Nanobody design against a Burkholderiaceae Tim44-like domain

A helical tryptophan is the landmark of this site on a Tim44-like domain-containing protein from Burkholderiaceae. Around it, helices and strands present aliphatic side chains mixed with acids and arginines. All structures and binding effects described here are computed, and none has been tested experimentally.

Target sequence: MKNDKRTDSFLTFARTSFLLMQRLWDAGDMEQIRKLVSARLQSRLERDLAARGDRINHTEVKRLDLELIPNSADEIGATVSVRFRGEMREDTDAAIERFEDIWHFLRIDNNEDGWQIDDIEIVI

Starting nanobody: QVQLQESGGGLVQAGGSLRLSCAASGSLDGIYTMGWYRQAPGKEREFVAGIGSGGYATYADSVKGRFTISRDNAKNTVYLQMNSLKPEDTAVYYCAVIFHSFGDRKPPVAENVDYWGQGTQVTVSS

Folding the sequences together gives this model.
Amino acid sequence: MKNDKRTDSFLTFARTSFLLMQRLWDAGDMEQIRKLVSARLQSRLERDLAARGDRINHTEVKRLDLELIPNSADEIGATVSVRFRGEMREDTDAAIERFEDIWHFLRIDNNEDGWQIDDIEIVI
Amino acid sequence: QVQLQESGGGLVQAGGSLRLSCAASGSLDGIYTMGWYRQAPGKEREFVAGIGSGGYATYADSVKGRFTISRDNAKNTVYLQMNSLKPEDTAVYYCAVIFHSFGDRKPPVAENVDYWGQGTQVTVSS
């Protein structure tokens, strides 16, 4: 069984990353987003942001629960996946909706200190 | 631009099995769900099963345990294995893609589907 302290530390980092990404996305701040995501995910987000145009988004996260997803292929330690569940309002005047995401984090150049968000799955 | 081509539909007796395939042409960029909807005569299209880019599957309650969705990323193809078929599974089955954005998570209602296939008929006789 993995050390619970290491798991709790990663989940704290993942929670911070999730909330920061929402704020940066709302502001349209691709400069800061680029620092958090892999080049592959950056390209996807740039297209999505361009499609949104000049509008500033307003996300409110009402409840956020995290669960580390077991990964039998994680013997190399290069990826960690986290399930995010909760409730959020996606923009001003939107309804509060339940959501579930799976985010895939990739270690930066085998560096234990740094992680990038490599992919986001939206579970429907 | 994405184009979707279904195959594998047909006539089968209750309790039988069918496997549907959906090949996507073009590049599937972005955060998306690929999946299956169905429409019985006189009814609206309803969600059956969906699978995300990383392989996470979701099922409608009415098919859970009987249907399995899977994908072959190399072929850009999604499959629906339908077992223990019932007459109420009779419908036109549509392959679908929903593109999500990070700030716009879309529920799997038909109005949110971005691309539809042409549909394939599944008929389950009693």

Numbering runs sequentially along each chain, without an antibody scheme. Swaps always refer to the nanobody, and each round is compared with the working design, the best so far.

Initially, the nanobody's CDR3 sets Phe102 against the target's Trp25, while its Arg105 pairs with the target's Glu90 and Asp101. CDR2 hydrogen-bonds through its backbone to the target's Glu121, and CDR1 reaches the target's Arg47, Ile120, Ile122 and Ile124.

Round 1. I31F/S101H/F102Y scores above the starting nanobody and becomes the working design. In CDR1, Ile31 touched the target's Ile120 and Ile122, whereas Phe31 spans from Ile120 to helical Leu41, Arg44 and Leu45. In CDR3, His101 adds a hydrogen bond to the target's Asp48, which serine only rested against. Tyr102 stays against the target's Met21 and Trp25, gains Leu45 and hydrogen-bonds to Gln22 and Asp48. Fuller packing and new polar bonds plausibly help, though this round cannot divide the credit.

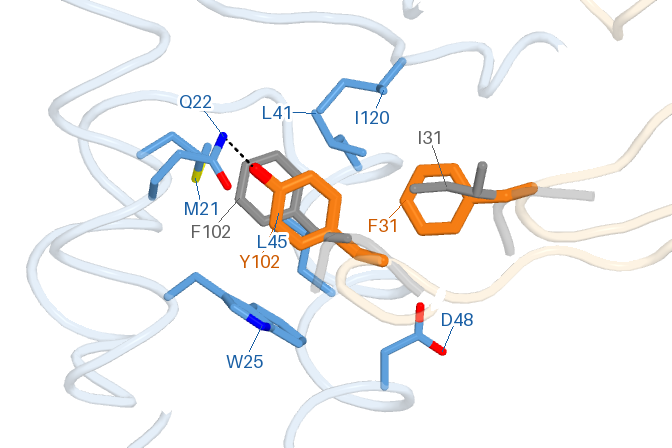
F102Y and I31F, with old side chains gray and new ones orange, beside the target's Met21, Gln22, Trp25, Leu41, Leu45 and Ile120 in blue. Here and below, any dashes link polar atoms that lie close in one sampled model; the text counts only contacts that most of the models share.

Round 2. G30S/G52P/P108R is predicted to be deleterious and is dropped. The glycines in CDR1 and CDR2 only grazed the target, and their replacements make no stable contact. Arg108 in CDR3 meets the target's Ile124 as proline did. The nanobody's Asp29 loses its salt bridge to Arg47 and its Phe31 leaves Leu45 and Ile120, suggesting that CDR1 shifts.

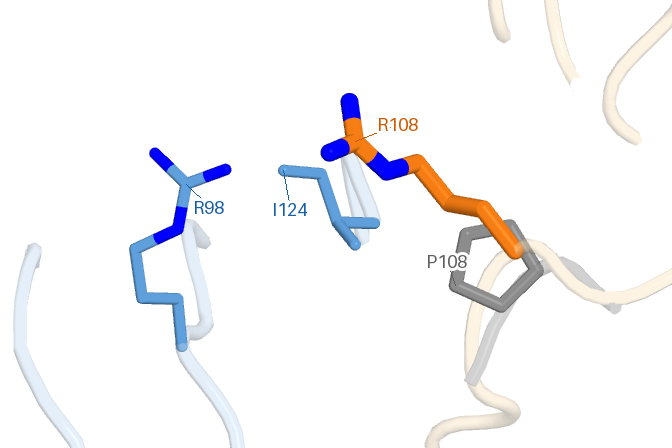
P108R near the target's Arg98 and Ile124, with the old binder superimposed on the new pose.

Round 3. G54D/G55R/R105S scores far below the working design, and no reliable binding mode emerges. Gly54 in CDR2 had bonded to the target's Glu121, with Gly55 nearby. Asp54 would bring negative charge to an acidic strand, and Ser105 cannot reproduce the salt bridges to the target's Glu90 and Asp101. Either could contribute.

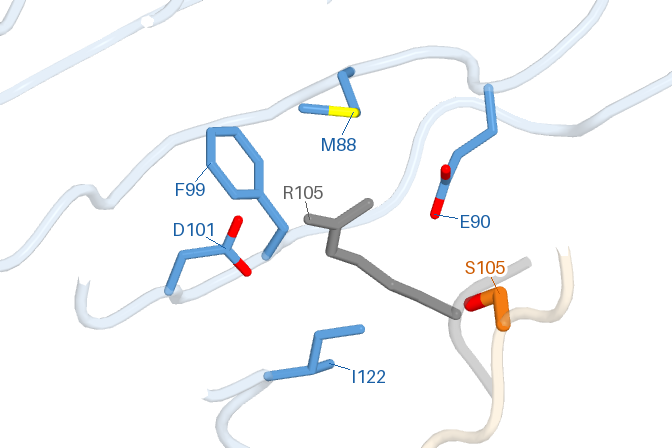
R105S near the target's Met88, Glu90, Asp101 and Ile122, with the variant overlaid on the earlier pose.

Round 4. For G52Y, the predicted effect is strongly negative, again without a dependable pose. Gly52 lies close to the target's Glu121, where CDR2 meets the strand, and probably leaves no room for a ring. The glycine stays.

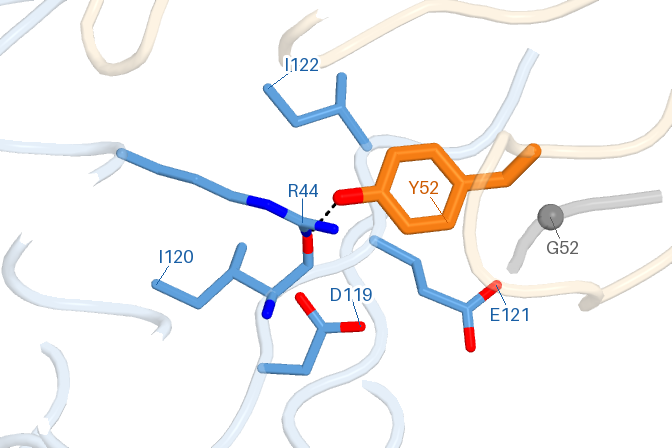
G52Y near the target's Arg44, Asp119, Ile120, Glu121 and Ile122.

Round 5. Y102M/R105E/K106L, all in CDR3, scores below the working design. Met102 keeps the target's Trp25, Leu45 and Ile120 but gives up Met21 and the Gln22 hydrogen bond. Glu105 loses arginine's salt bridges, as expected of an acid facing acids. Leu106, like lysine, only brushes the target's Ile124, so the other swaps are likelier causes.

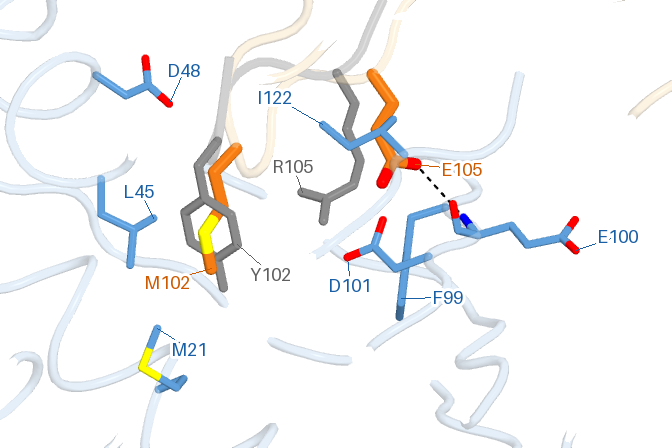
Y102M and R105E with the target's Met21, Leu45, Asp48, Glu100 and Asp101.

Round 6. G54R is predicted to be beneficial and joins the working design. Glycine offered only a backbone hydrogen bond to the target's Glu121. Arg54 keeps it, lies against the target's His104 and forms salt bridges with Asp118 and Asp119. Pairing with these strand acids apparently outweighs repulsion from the target's nearby Arg40.

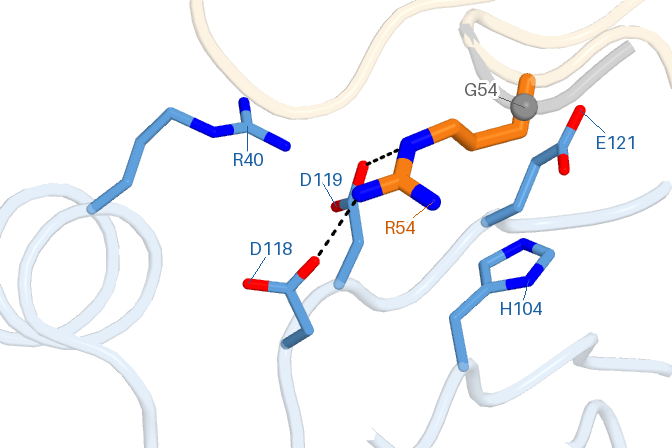
G54R among the target's Arg40, His104, Asp118, Asp119 and Glu121.

Round 7. Y102S falls far below the working design in score. Ser102 makes backbone hydrogen bonds to the target's Trp25 and Asp48, but the ring's packing against Met21, Trp25, Leu45 and Ile120 disappears, along with the Gln22 bond. Serine seems too small and polar for this hydrophobic pocket.

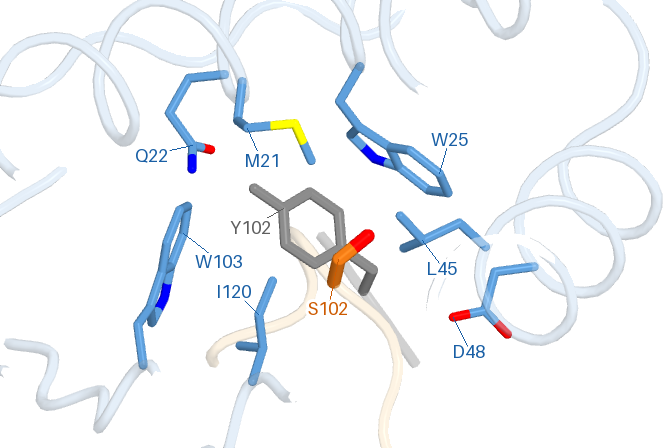
Y102S with the target's Met21, Gln22, Trp25, Leu45 and Ile120.

Round 8. Reverting with F31I has a negative predicted effect. Phe31 lay across the target's Leu41, Arg44, Leu45, Asp48, Ile120 and Ile122, whereas isoleucine only skims the surface. CDR2 also loses backbone bonds to the target's Glu121. Phenylalanine is retained, and this result suggests it contributed in round 1.

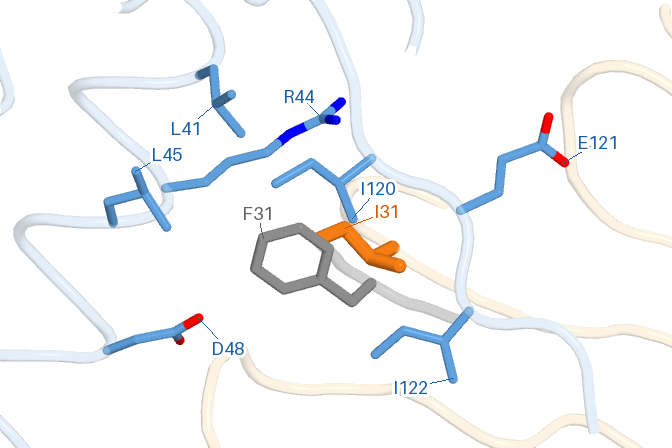
F31I with the target's Leu41, Arg44, Leu45, Ile120 and Ile122.

Round 9. G103T/D104S/R105Q in CDR3 is predicted to be deleterious and is set aside. Thr103 gains contact with the target's Trp25, but Ser104 loses aspartate's backbone bond to Glu90. Neutral Gln105 still lies against the target's Met88 and Glu90, without the salt bridges. The nanobody's Phe31 also leaves Leu45, Ile120 and Ile122, so lost charge pairing is only one candidate cause.

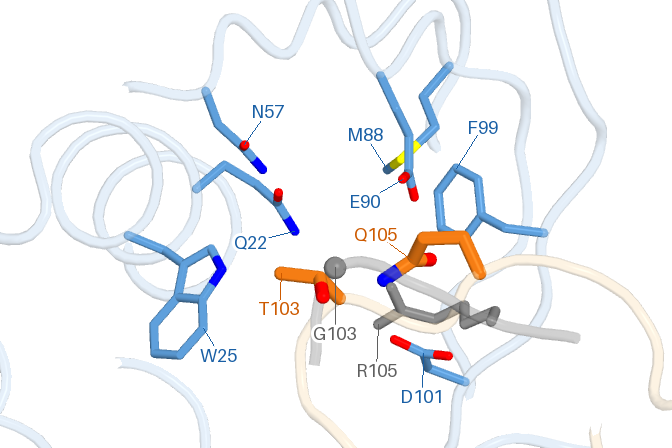
R105Q and G103T near the target's Trp25, Met88, Glu90, Phe99 and Asp101.

Round 10. Y102E scores far below the working design. Glu102 still touches the target's Trp25 and keeps the backbone bond to Asp48, but abandons Met21, Gln22, Leu45 and Ile120. A carboxylate is probably costly in a nonpolar pocket bordered by an aspartate.

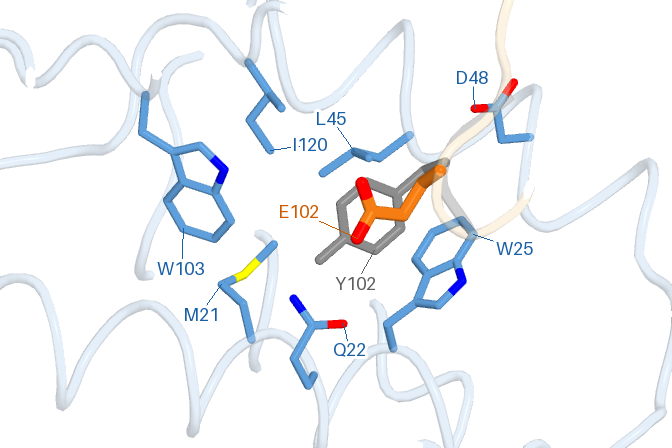
Y102E with the target's Met21, Trp25, Leu45, Asp48 and Ile120.

Round 11. The predicted effect of Y102N is strongly negative. Asn102 makes a backbone hydrogen bond to the target's Trp25 and none of tyrosine's packing. Since uncharged asparagine and serine fail alongside glutamate, missing hydrophobic bulk is the likely common cause. Tyrosine stays.

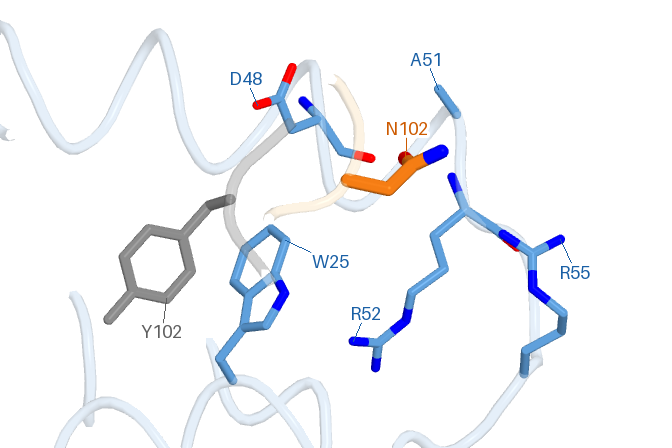
Y102N near the target's Trp25, Asp48 and Arg52, with the old binder superimposed on the new pose.

Round 12. F31Y is predicted to be neutral and is not adopted. Tyr31 trades the target's Leu41, Leu45 and Ile122 for hydrogen bonds to Arg44, Asp119 and the Ile120 backbone. The nanobody's Asp29 and Arg54 lose their salt bridges to Arg47 and Asp118, respectively. Gains and losses appear to cancel.

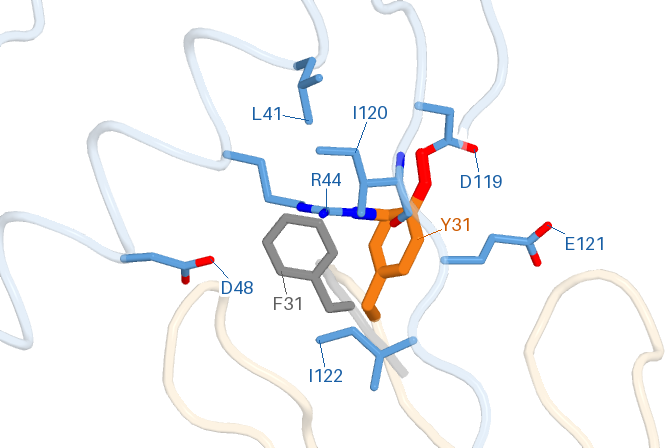
F31Y with the target's Leu41, Arg44, Asp119 and Ile120.

Round 13. F31T scores about level with the working design, so phenylalanine remains. Thr31 gives up the ring's packing and hydrogen-bonds to the target's Arg44. That bond, shared with tyrosine and unavailable to isoleucine's side chain, may compensate, though the contacts do not fully explain how so small a residue suffices.

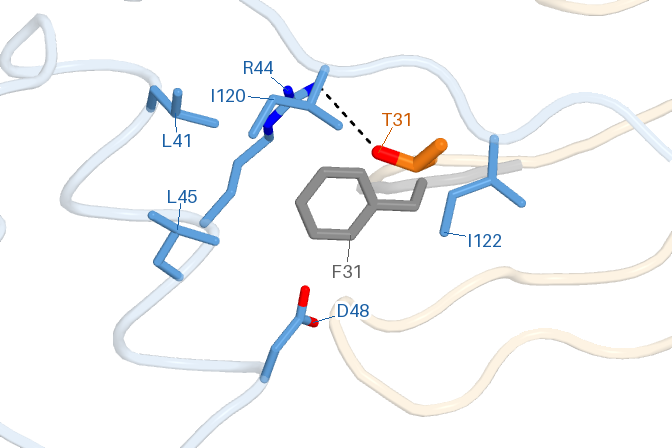
F31T with the target's Leu41, Arg44, Leu45 and Ile120.

Round 14. G30N leaves the score essentially unchanged and is not kept. Like glycine, Asn30 sits at the fringe, only brushing the target's Arg44 and now Arg47. Elsewhere, the nanobody's Tyr56 exchanges packing on Ile69 and Glu121 for hydrogen bonds to the target's Arg83 and Glu100, with no evident net gain.

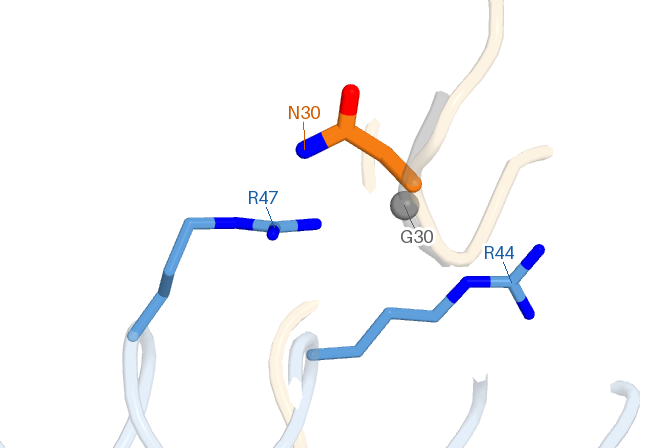
G30N beside the target's Arg44 and Arg47.

Round 15. G55K/Y56L/R105L is predicted to be highly deleterious and yields no trustworthy pose. In CDR2, Gly55 and Tyr56 had bonded through their backbones to the target's Glu121, with the ring against its Ile69, Ile102 and His104. Leucines remove both that ring and the charge at 105, so no single swap can be blamed.

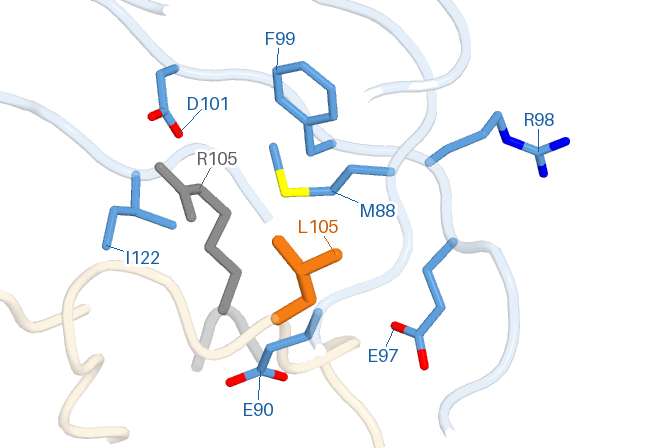
R105L near the target's Met88, Glu90, Asp101 and Ile122.

Round 16. R54N scores below the working design. Asn54 still meets the target's His104 and hydrogen-bonds to Asp119 and Glu121, but the salt bridges to Asp118 and Asp119 vanish. Together with round 6, this suggests that arginine's charge and reach matter, and it stays.

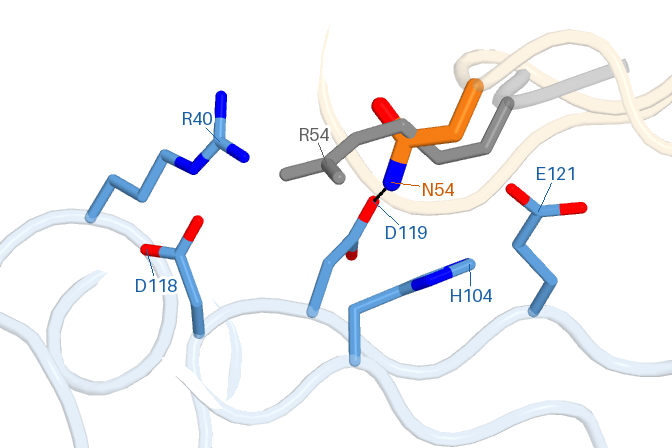
R54N among the target's His104, Asp118, Asp119 and Glu121.

Round 17. With D29F/T33I/G103A, the predicted effect is strongly negative. In CDR1, Phe29 forfeits aspartate's salt bridges to the target's Arg44 and Arg47 and finds no lasting partner. Ile33 touches the target's Ile124 as threonine did, and Ala103 gains contact with Trp25. The lost acid is the likeliest cause, though it is not tested alone.

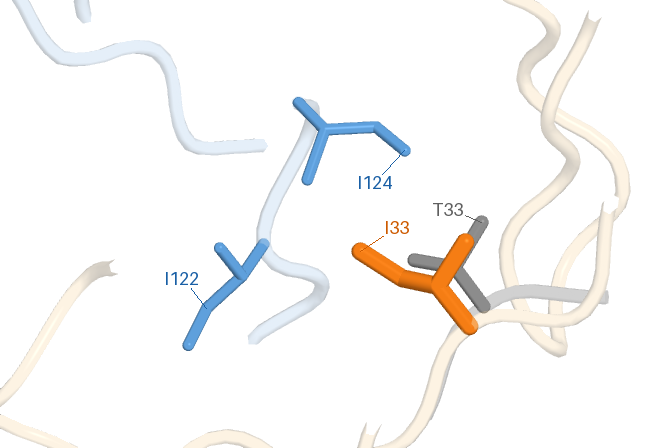
T33I beside the target's Ile122 and Ile124.

Round 18. T33R scores above the working design and is carried forward. Thr33 lay against the target's Ile124, while Arg33 lies against Val123 and forms no salt bridge. The nanobody's Tyr56 gains Val123 and hydrogen bonds to the target's Arg83 and Glu100, while its Ser53 and Gly55 lose their bonds to Glu121. Similar Tyr56 bonds accompany no gain in round 14, so the contacts leave the improvement partly unexplained.

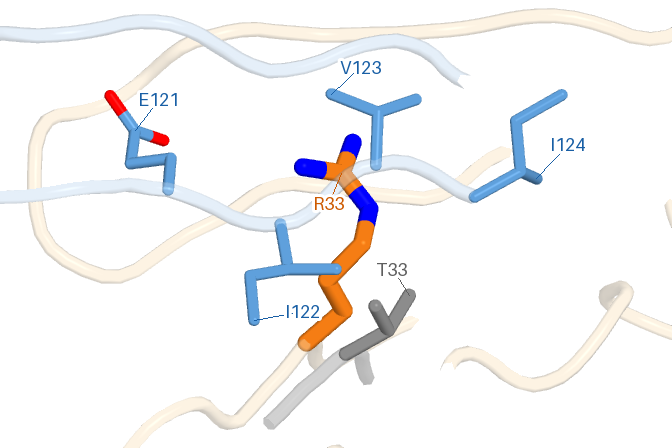
T33R with the target's Glu121, Ile122, Val123 and Ile124.

The best design carries I31F/T33R/G54R/S101H/F102Y. It scores far above the start, and its interface is predicted with confidence.

Final nanobody: QVQLQESGGGLVQAGGSLRLSCAASGSLDGFYRMGWYRQAPGKEREFVAGIGSRGYATYADSVKGRFTISRDNAKNTVYLQMNSLKPEDTAVYYCAVIFHHYGDRKPPVAENVDYWGQGTQVTVSS

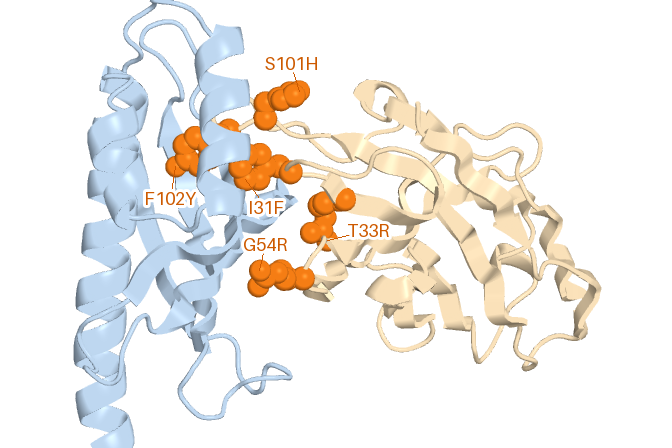
The final complex, with the target pale blue, the nanobody pale orange and side chains that differ from the start as orange spheres.

The predictions favor a large hydrophobic ring at nanobody position 102, with tyrosine filling the target's Met21, Trp25 and Leu45 pocket and bonding to Gln22. They also favor arginine at 54, facing the target's Asp118 and Asp119, and at 33, against Val123. Position 31 is more permissive: phenylalanine's packing or a hydroxyl bonded to the target's Arg44 serves about equally, while isoleucine does less well.

Support for other nanobody positions comes from grouped swaps. It favors keeping Asp29 opposite the target's Arg44 and Arg47, His101 at Asp48, Tyr56 along the Glu121 strand, and Arg105 opposite the target's Glu90 and Asp101. The predictions argue against small polar or acidic side chains at 102, a bulky ring at 52, and combinations that remove these charge pairs.